# Nanobody variants against a YCII-related protein

The target is a YCII-related domain-containing protein from a Verrucomicrobiota bacterium.

Target sequence: MYVLRLVPRLYSDSNWTKEDETVLERHFARFQEATKSGQLILAGRTKEPGDKTFGIAIFEAPDETAARAFMQADPAVAGGLMTAELHPFAVALERKNP

Starting nanobody, the first reference (both chains are numbered sequentially): QVQLVETGGGLVQAGGSLRLSCATSGFTIGTSWLGWYRQAPGKERELVASIFIGISIEYADSVKGRFTISRDNAKNTISLEMNSLKPDDTAVYYCNIISYSNPGEENWGQGTQVTVSS

The predicted pose of the binder on its target:
Amino acid sequence: MYVLRLVPRLYSDSNWTKEDETVLERHFARFQEATKSGQLILAGRTKEPGDKTFGIAIFEAPDETAARAFMQADPAVAGGLMTAELHPFAVALERKNP
Amino acid sequence: QVQLVETGGGLVQAGGSLRLSCATSGFTIGTSWLGWYRQAPGKERELVASIFIGISIEYADSVKGRFTISRDNAKNTISLEMNSLKPDDTAVYYCNIISYSNPGEENWGQGTQVTVSS
């Protein structure tokens, strides 16, 4: 699992550049592909206002090195839109069908 | 300041078409969640169509194949093309934006009336 937070420049809609929009599109496209392959189990964002909102990505990786590489390759992280923090994570409960 | 204004509603015969437009200001619609909702008298507001970052488009089952949501980032407008209209489509239609920077704030227009006569 990794936690995503916007960099402070992006707390205001008016500060988004067209380059930032392109990077965000790549971020979501990557998540859509990872969901289809089964690597990404769940991704979402809190509906908290402003600087309090955060995203989560819950995913499978064979080890911590692969998990960190997956997080660091996120276009939003590599492109400087978001910071990310990796957390080892175990699924305790999951509903049968999403 | 942030604003949303719906236009394009009106009275139309069953089988007819309408195009709704939502003029927006103060948003980056290219990174936002964009939606059209409707509310008939005595009913709850329901999602009709949504578009997220241009890659995820969803429709209510009752409108699939008849309605098309689109956006124009250069004009800051969100559109709903409505074809093959039915009396059951009669409602006030609202556009909705949730910005990427502040997903806790829901932004709604005042709505536009759509009336489909049999």

All structures and binding outcomes here are computed, and none has been measured.

## Variant 1

Is the I53F/P103A nanobody a better binder than the reference?

No, it is predicted to be poorer. In CDR2, F53 lies against the same target residues as I53: L24, E25 and F28. In CDR3, alanine gives up proline's packing against target K47 and T53 and forms a backbone hydrogen bond with E48. Losing the rigid proline may loosen the loop, though either replacement could be responsible.

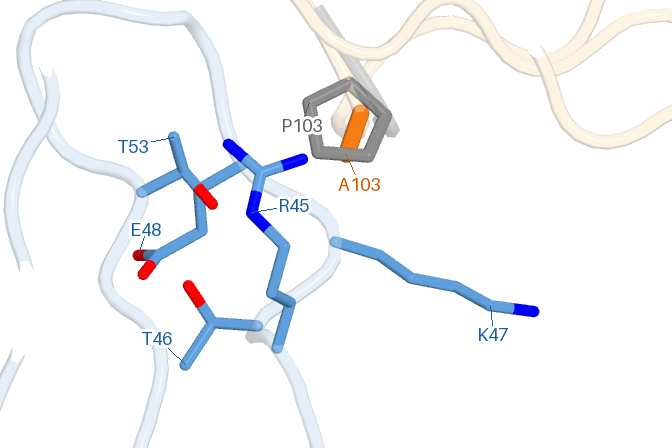
P103A is shown near target K47, E48 and T53, with the old side chain gray, the new one orange and target residues blue. The close-ups each come from a single predicted structure, whose polar contacts are dashed; some don't hold up in repeat predictions, and the text doesn't count them.

## Variant 2

Does F52W damage binding to the target?

It does; predicted binding suffers greatly. The binder's F52, in CDR2, rests against F28 on a target helix, a favorable pairing of aromatic rings. With tryptophan, no reliable complex emerges, perhaps because the larger ring fits poorly.

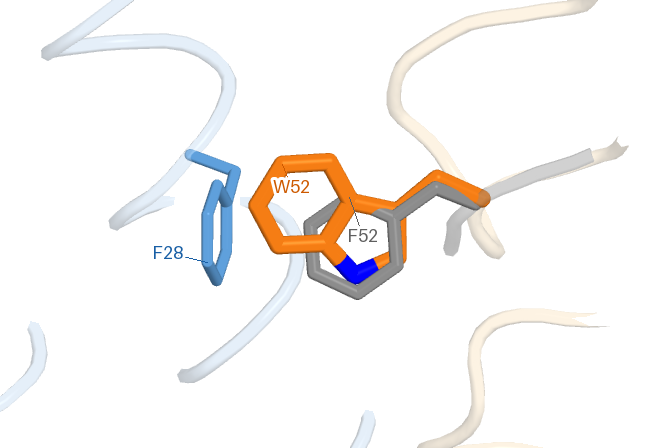
F52W is laid onto the earlier design's pose beside target F28.

## Variant 3

In which direction does F27L push binding?

Nowhere; predicted binding stays about level. Phenylalanine and leucine at this CDR1 position both merely graze target D13, so there seems little contact to lose. The reference keeps F27.

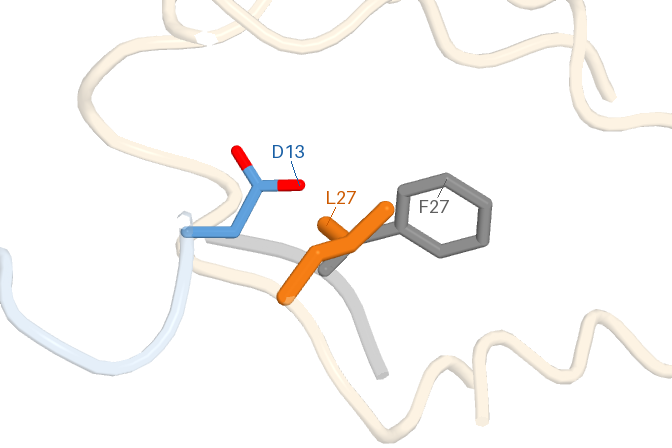
F27L is shown beside target D13.

## Variant 4

Could F52L/S101T weaken the interaction?

Yes, it is predicted to weaken it severely, leaving the binding geometry uncertain. Leucine removes the aromatic partner of target F28. In the reference, CDR3's S101 sits against target Y11 and D13 and hydrogen-bonds to D13, W16 and the L10 backbone. Threonine retains a hydroxyl, but its extra methyl may crowd this spot. The two effects cannot be separated.

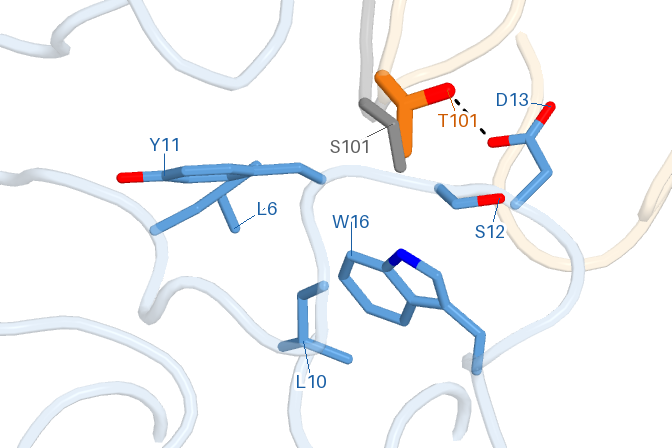
S101T is shown among target L10, Y11, D13 and W16.

## Variant 5

True or false: T28S costs the binder some of its binding.

False; predicted binding is about the same. In CDR1, T28 hydrogen-bonds to the target's D13 backbone and leans on E21. Serine hydrogen-bonds to E21 instead, while the binder's F27 settles against D13. The exchange appears even, and the reference stands.

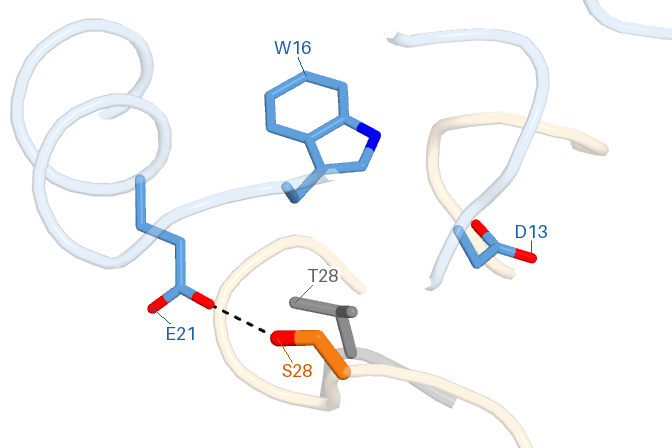
T28S is shown with target D13, W16 and E21.

## Variant 6

Would you keep the N102R variant or drop it?

Drop it; predicted binding falls sharply. N102, in CDR3, only brushes target E48, P49 and G50. A positive charge near E48 might seem attractive, yet arginine yields no dependable bound structure. Such light contacts do not explain the loss; the loop's shape may depend on asparagine.

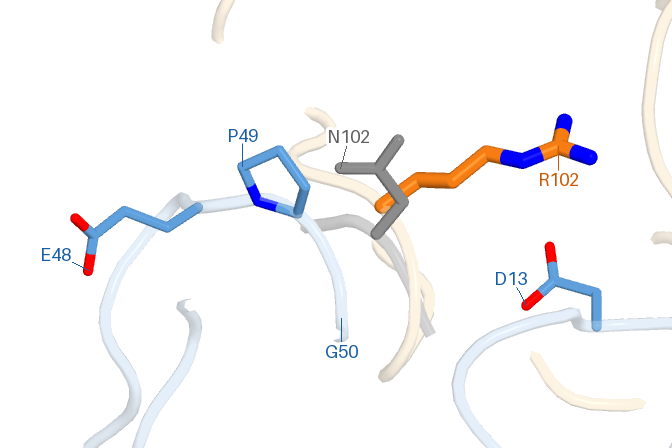
N102R is shown near target E48, P49 and G50.

## Variant 7

Does S101R/G104Y make a better binder than the reference?

No, it is predicted to be far poorer, with no convincing placement on the target. Arginine puts a long side chain where serine fits among target L10, Y11, D13 and W16. Tyrosine replaces a flexible CDR3 glycine whose backbone hydrogen-bonds to that of target K47. Added bulk at either site could displace the loop.

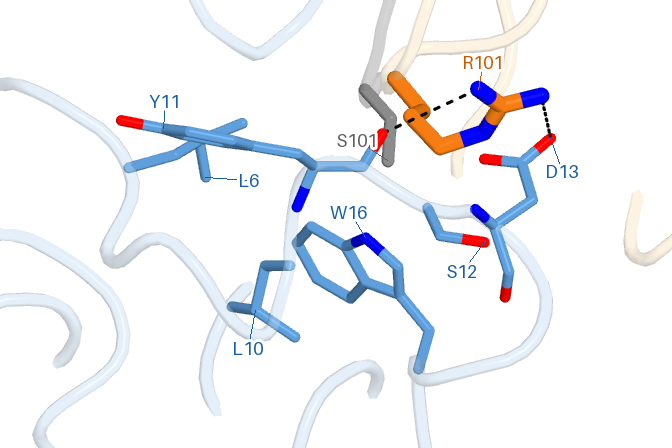
S101R is shown among target L10, Y11, D13 and W16.

## Variant 8

Is S99K/P103T damaging to binding?

It is; predicted binding suffers badly, and the complex cannot be placed reliably. These CDR3 replacements remove the serine that hydrogen-bonds to target D13 and the proline that rests on K47 and T53. Lysine could suit an acidic neighbor, whereas threonine lacks proline's backbone constraint, but this pair alone cannot assign the blame.

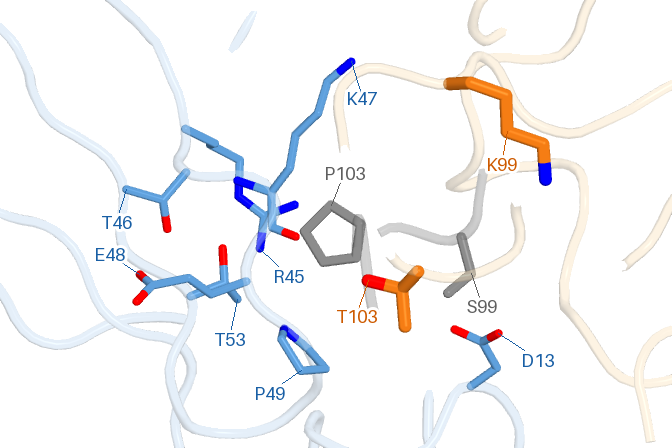
S99K/P103T is laid onto the earlier design's pose near target D13, K47 and T53.

## Variant 9

Which way does S56H/S99I move binding?

Steeply downward in the prediction, with no trustworthy pose. S56, in CDR2, has only a glancing contact with target Q32. S99 hydrogen-bonds to target D13, and the branched, nonpolar isoleucine is plausibly a poor neighbor for that charge. Histidine's share of the loss is unknown.

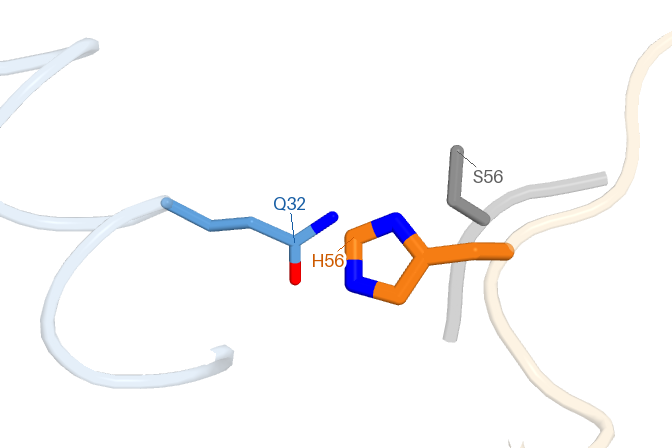
S56H is laid onto the earlier design's pose beside target Q32.

## Variant 10

Could T28R weaken the interaction with the target?

Unlikely; it is predicted to strengthen it. Threonine touches only target D13 and E21. Arginine lies along D13, W16, T17 and E21, hydrogen-bonds to the W16 backbone and forms a salt bridge with E21, while its own backbone bonds to D13. Reach and positive charge probably explain the gain, which comes despite the binder's S99 losing its bond to D13. This variant becomes the reference.

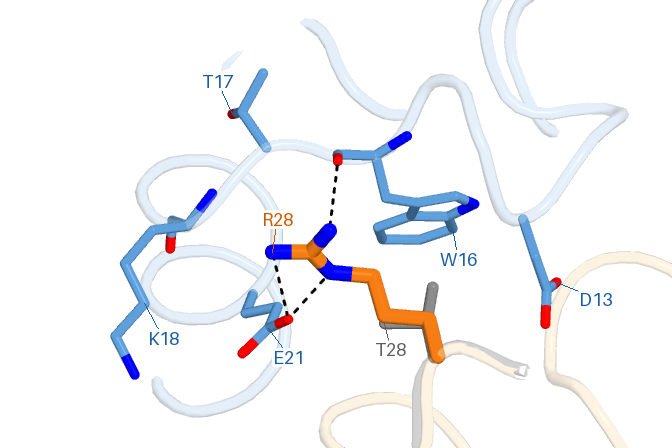
T28R is shown with target D13, W16, T17 and E21.

## Variant 11

True or false: R28N/P103L sacrifices binding.

True, much of the predicted binding is lost. Asparagine touches target D13 and hydrogen-bonds to E21, but gives up the salt bridge and the contacts with W16 and T17. Leucine trades proline's contact with target T53 for R45 and K47, adding a backbone bond to E48. These new contacts apparently cannot offset the loss of charge, loop rigidity or both.

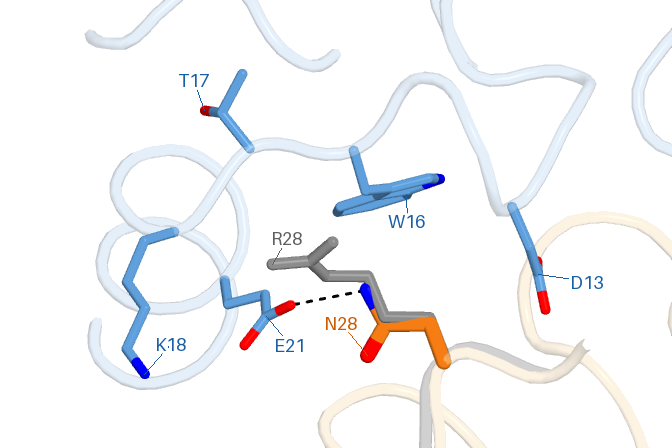
R28N is shown with target D13, W16, T17 and E21.

## Variant 12

Would you keep G30R/T31I or drop it?

Keep it; predicted binding improves, making this the new reference. G30, in CDR1, scarcely reaches target E21. R30 forms salt bridges with E21 and E25 and hydrogen-bonds to T22 and the K18 backbone, a good match for this acidic helix face. I31 covers target W16, E21 and L24 as threonine did, but with a more hydrophobic surface. Arginine makes the more visible change, although either replacement may contribute.

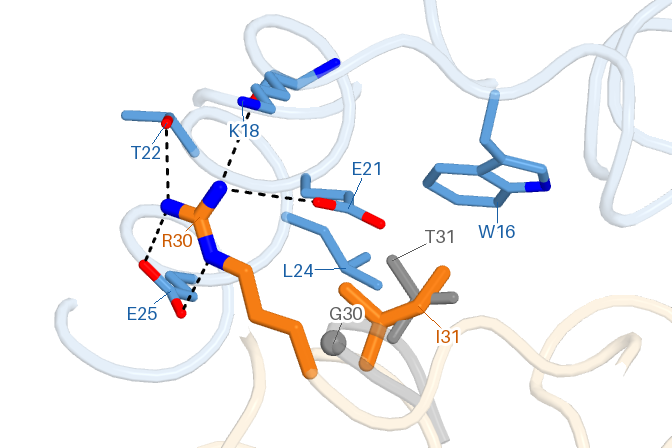
G30R/T31I is shown with target W16, K18, E21, T22, L24 and E25.

## Variant 13

Is the R30V/S101A version a better binder than the reference?

No, it is predicted to be poorer. Valine still touches target E21 but loses arginine's salt bridges and hydrogen bonds. Alanine keeps a backbone bond with target G50 but, lacking a hydroxyl, loses serine's bonds to L10, D13 and W16. Both remove polar contacts, so either could account for the decline.

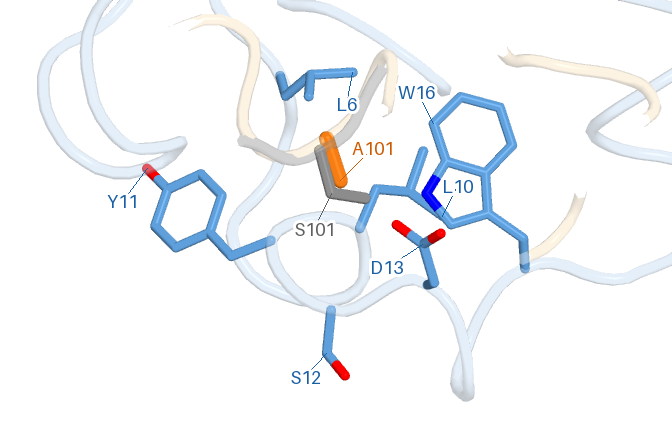
S101A is shown among target L10, Y11, D13 and W16.

## Variant 14

Does S99K/E105K harm binding?

It doesn't; predicted binding improves, and this becomes the reference. S99 now only skims target D13, whereas K99 packs against it. Position 105, also in CDR3, makes no lasting contact with either side chain. Meanwhile, the binder's S101 loses its bonds to target L10 and W16, so contacts alone explain little. A more positive loop may suit the acidic surface nearby, but neither lysine can be credited separately.

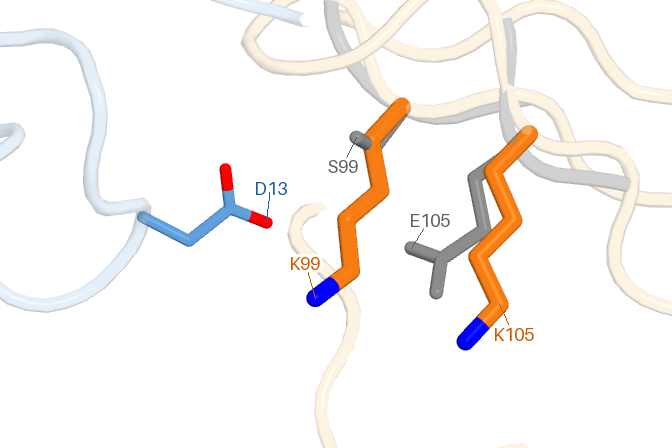
S99K/E105K is shown with target D13.

## Variant 15

In which direction does R30Y/W33P push binding?

Far downward, according to a prediction that finds no reliable complex. Tyrosine cannot reproduce R30's salt bridges with target E21 and E25. W33, in CDR1, has no consistent target contact, but proline there could distort the nanobody's backbone. Either effect might cause the loss.

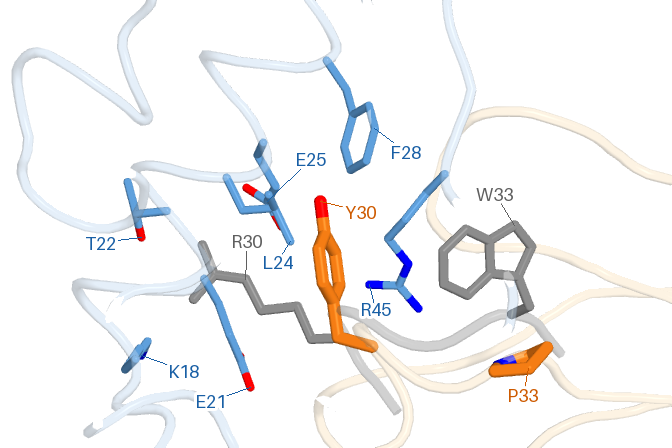
R30Y/W33P is shown with target K18, E21, T22 and E25.

## Variant 16

Could P103T weaken the interaction?

Yes, it likely weakens it greatly, and no well-defined pose is predicted. In the reference, P103 nestles against target R45, K47 and T53. Its ring probably both fits this surface and holds CDR3 in shape, consistent with the losses in variants carrying alanine or leucine here. The result also suggests that P103T was enough to undermine variant 8.

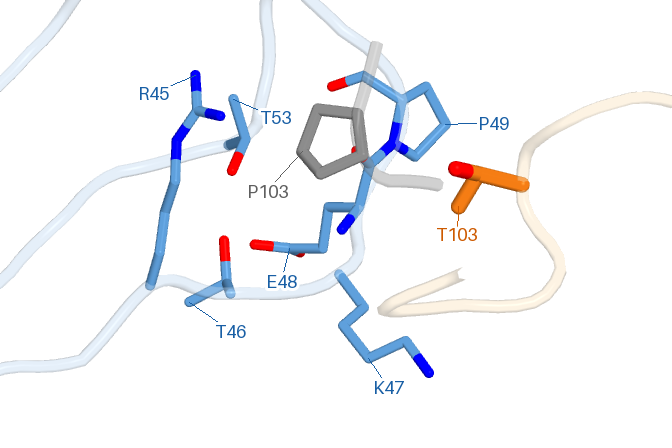
P103T is laid onto the earlier design's pose near target R45, K47 and T53.

## Variant 17

True or false: F52M/N102L costs the binder some binding.

True, the predicted loss is large. Methionine still meets target F28, though without an aromatic ring. L102 grazes target Y11 and G50, where asparagine grazed E48 and P49. Elsewhere, the binder's K99 leaves target D13 and its Y100 leaves L6, while its I53 gains contact with L24. CDR3 may have shifted, but which replacement does the harm is unresolved.

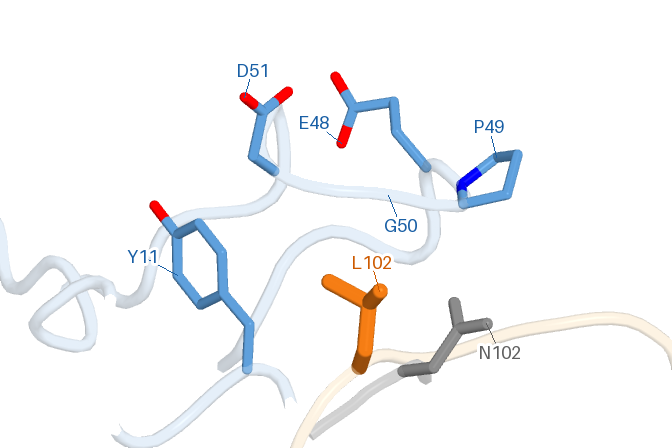
N102L is shown near target Y11, E48, P49 and G50.

## What the target wants from a binder

The best design is variant 14, which carries T28R/G30R/T31I/S99K/E105K. It is predicted to bind far better than the starting nanobody, with a confidently modelled interface.

Final sequence: QVQLVETGGGLVQAGGSLRLSCATSGFRIRISWLGWYRQAPGKERELVASIFIGISIEYADSVKGRFTISRDNAKNTISLEMNSLKPDDTAVYYCNIIKYSNPGKENWGQGTQVTVSS

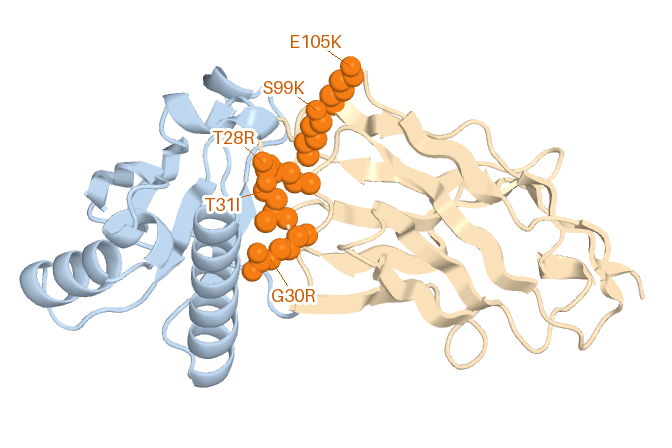
The whole final complex shows the target in pale blue, the binder in pale orange and the side chains that differ from the start as orange spheres.

The predictions favor long, positive side chains facing the target's acidic residues. The binder's R28 pairs with target E21, R30 pairs with E21 and E25, and K99 lies against D13. Of these, only R28 is supported by a single replacement.

They also favor hydrophobic cover beside those charges. The binder's I31 rests on target W16 and L24, while F52, I53 and I55 gather around target F28. Phenylalanine appears to suit position 52 best. The binder's Y100, never varied, spans target L6, W16, L24, F28, R45 and M82.

In CDR3, the predictions favor a small hydrogen-bonding serine at 101, asparagine at 102 and proline at 103. Every variant altering these fares worse, though often alongside another replacement. The changes to avoid are removing the CDR1 arginines, replacing F52 or P103, and adding bulk at 101 or 102, even when a nearby target charge looks inviting.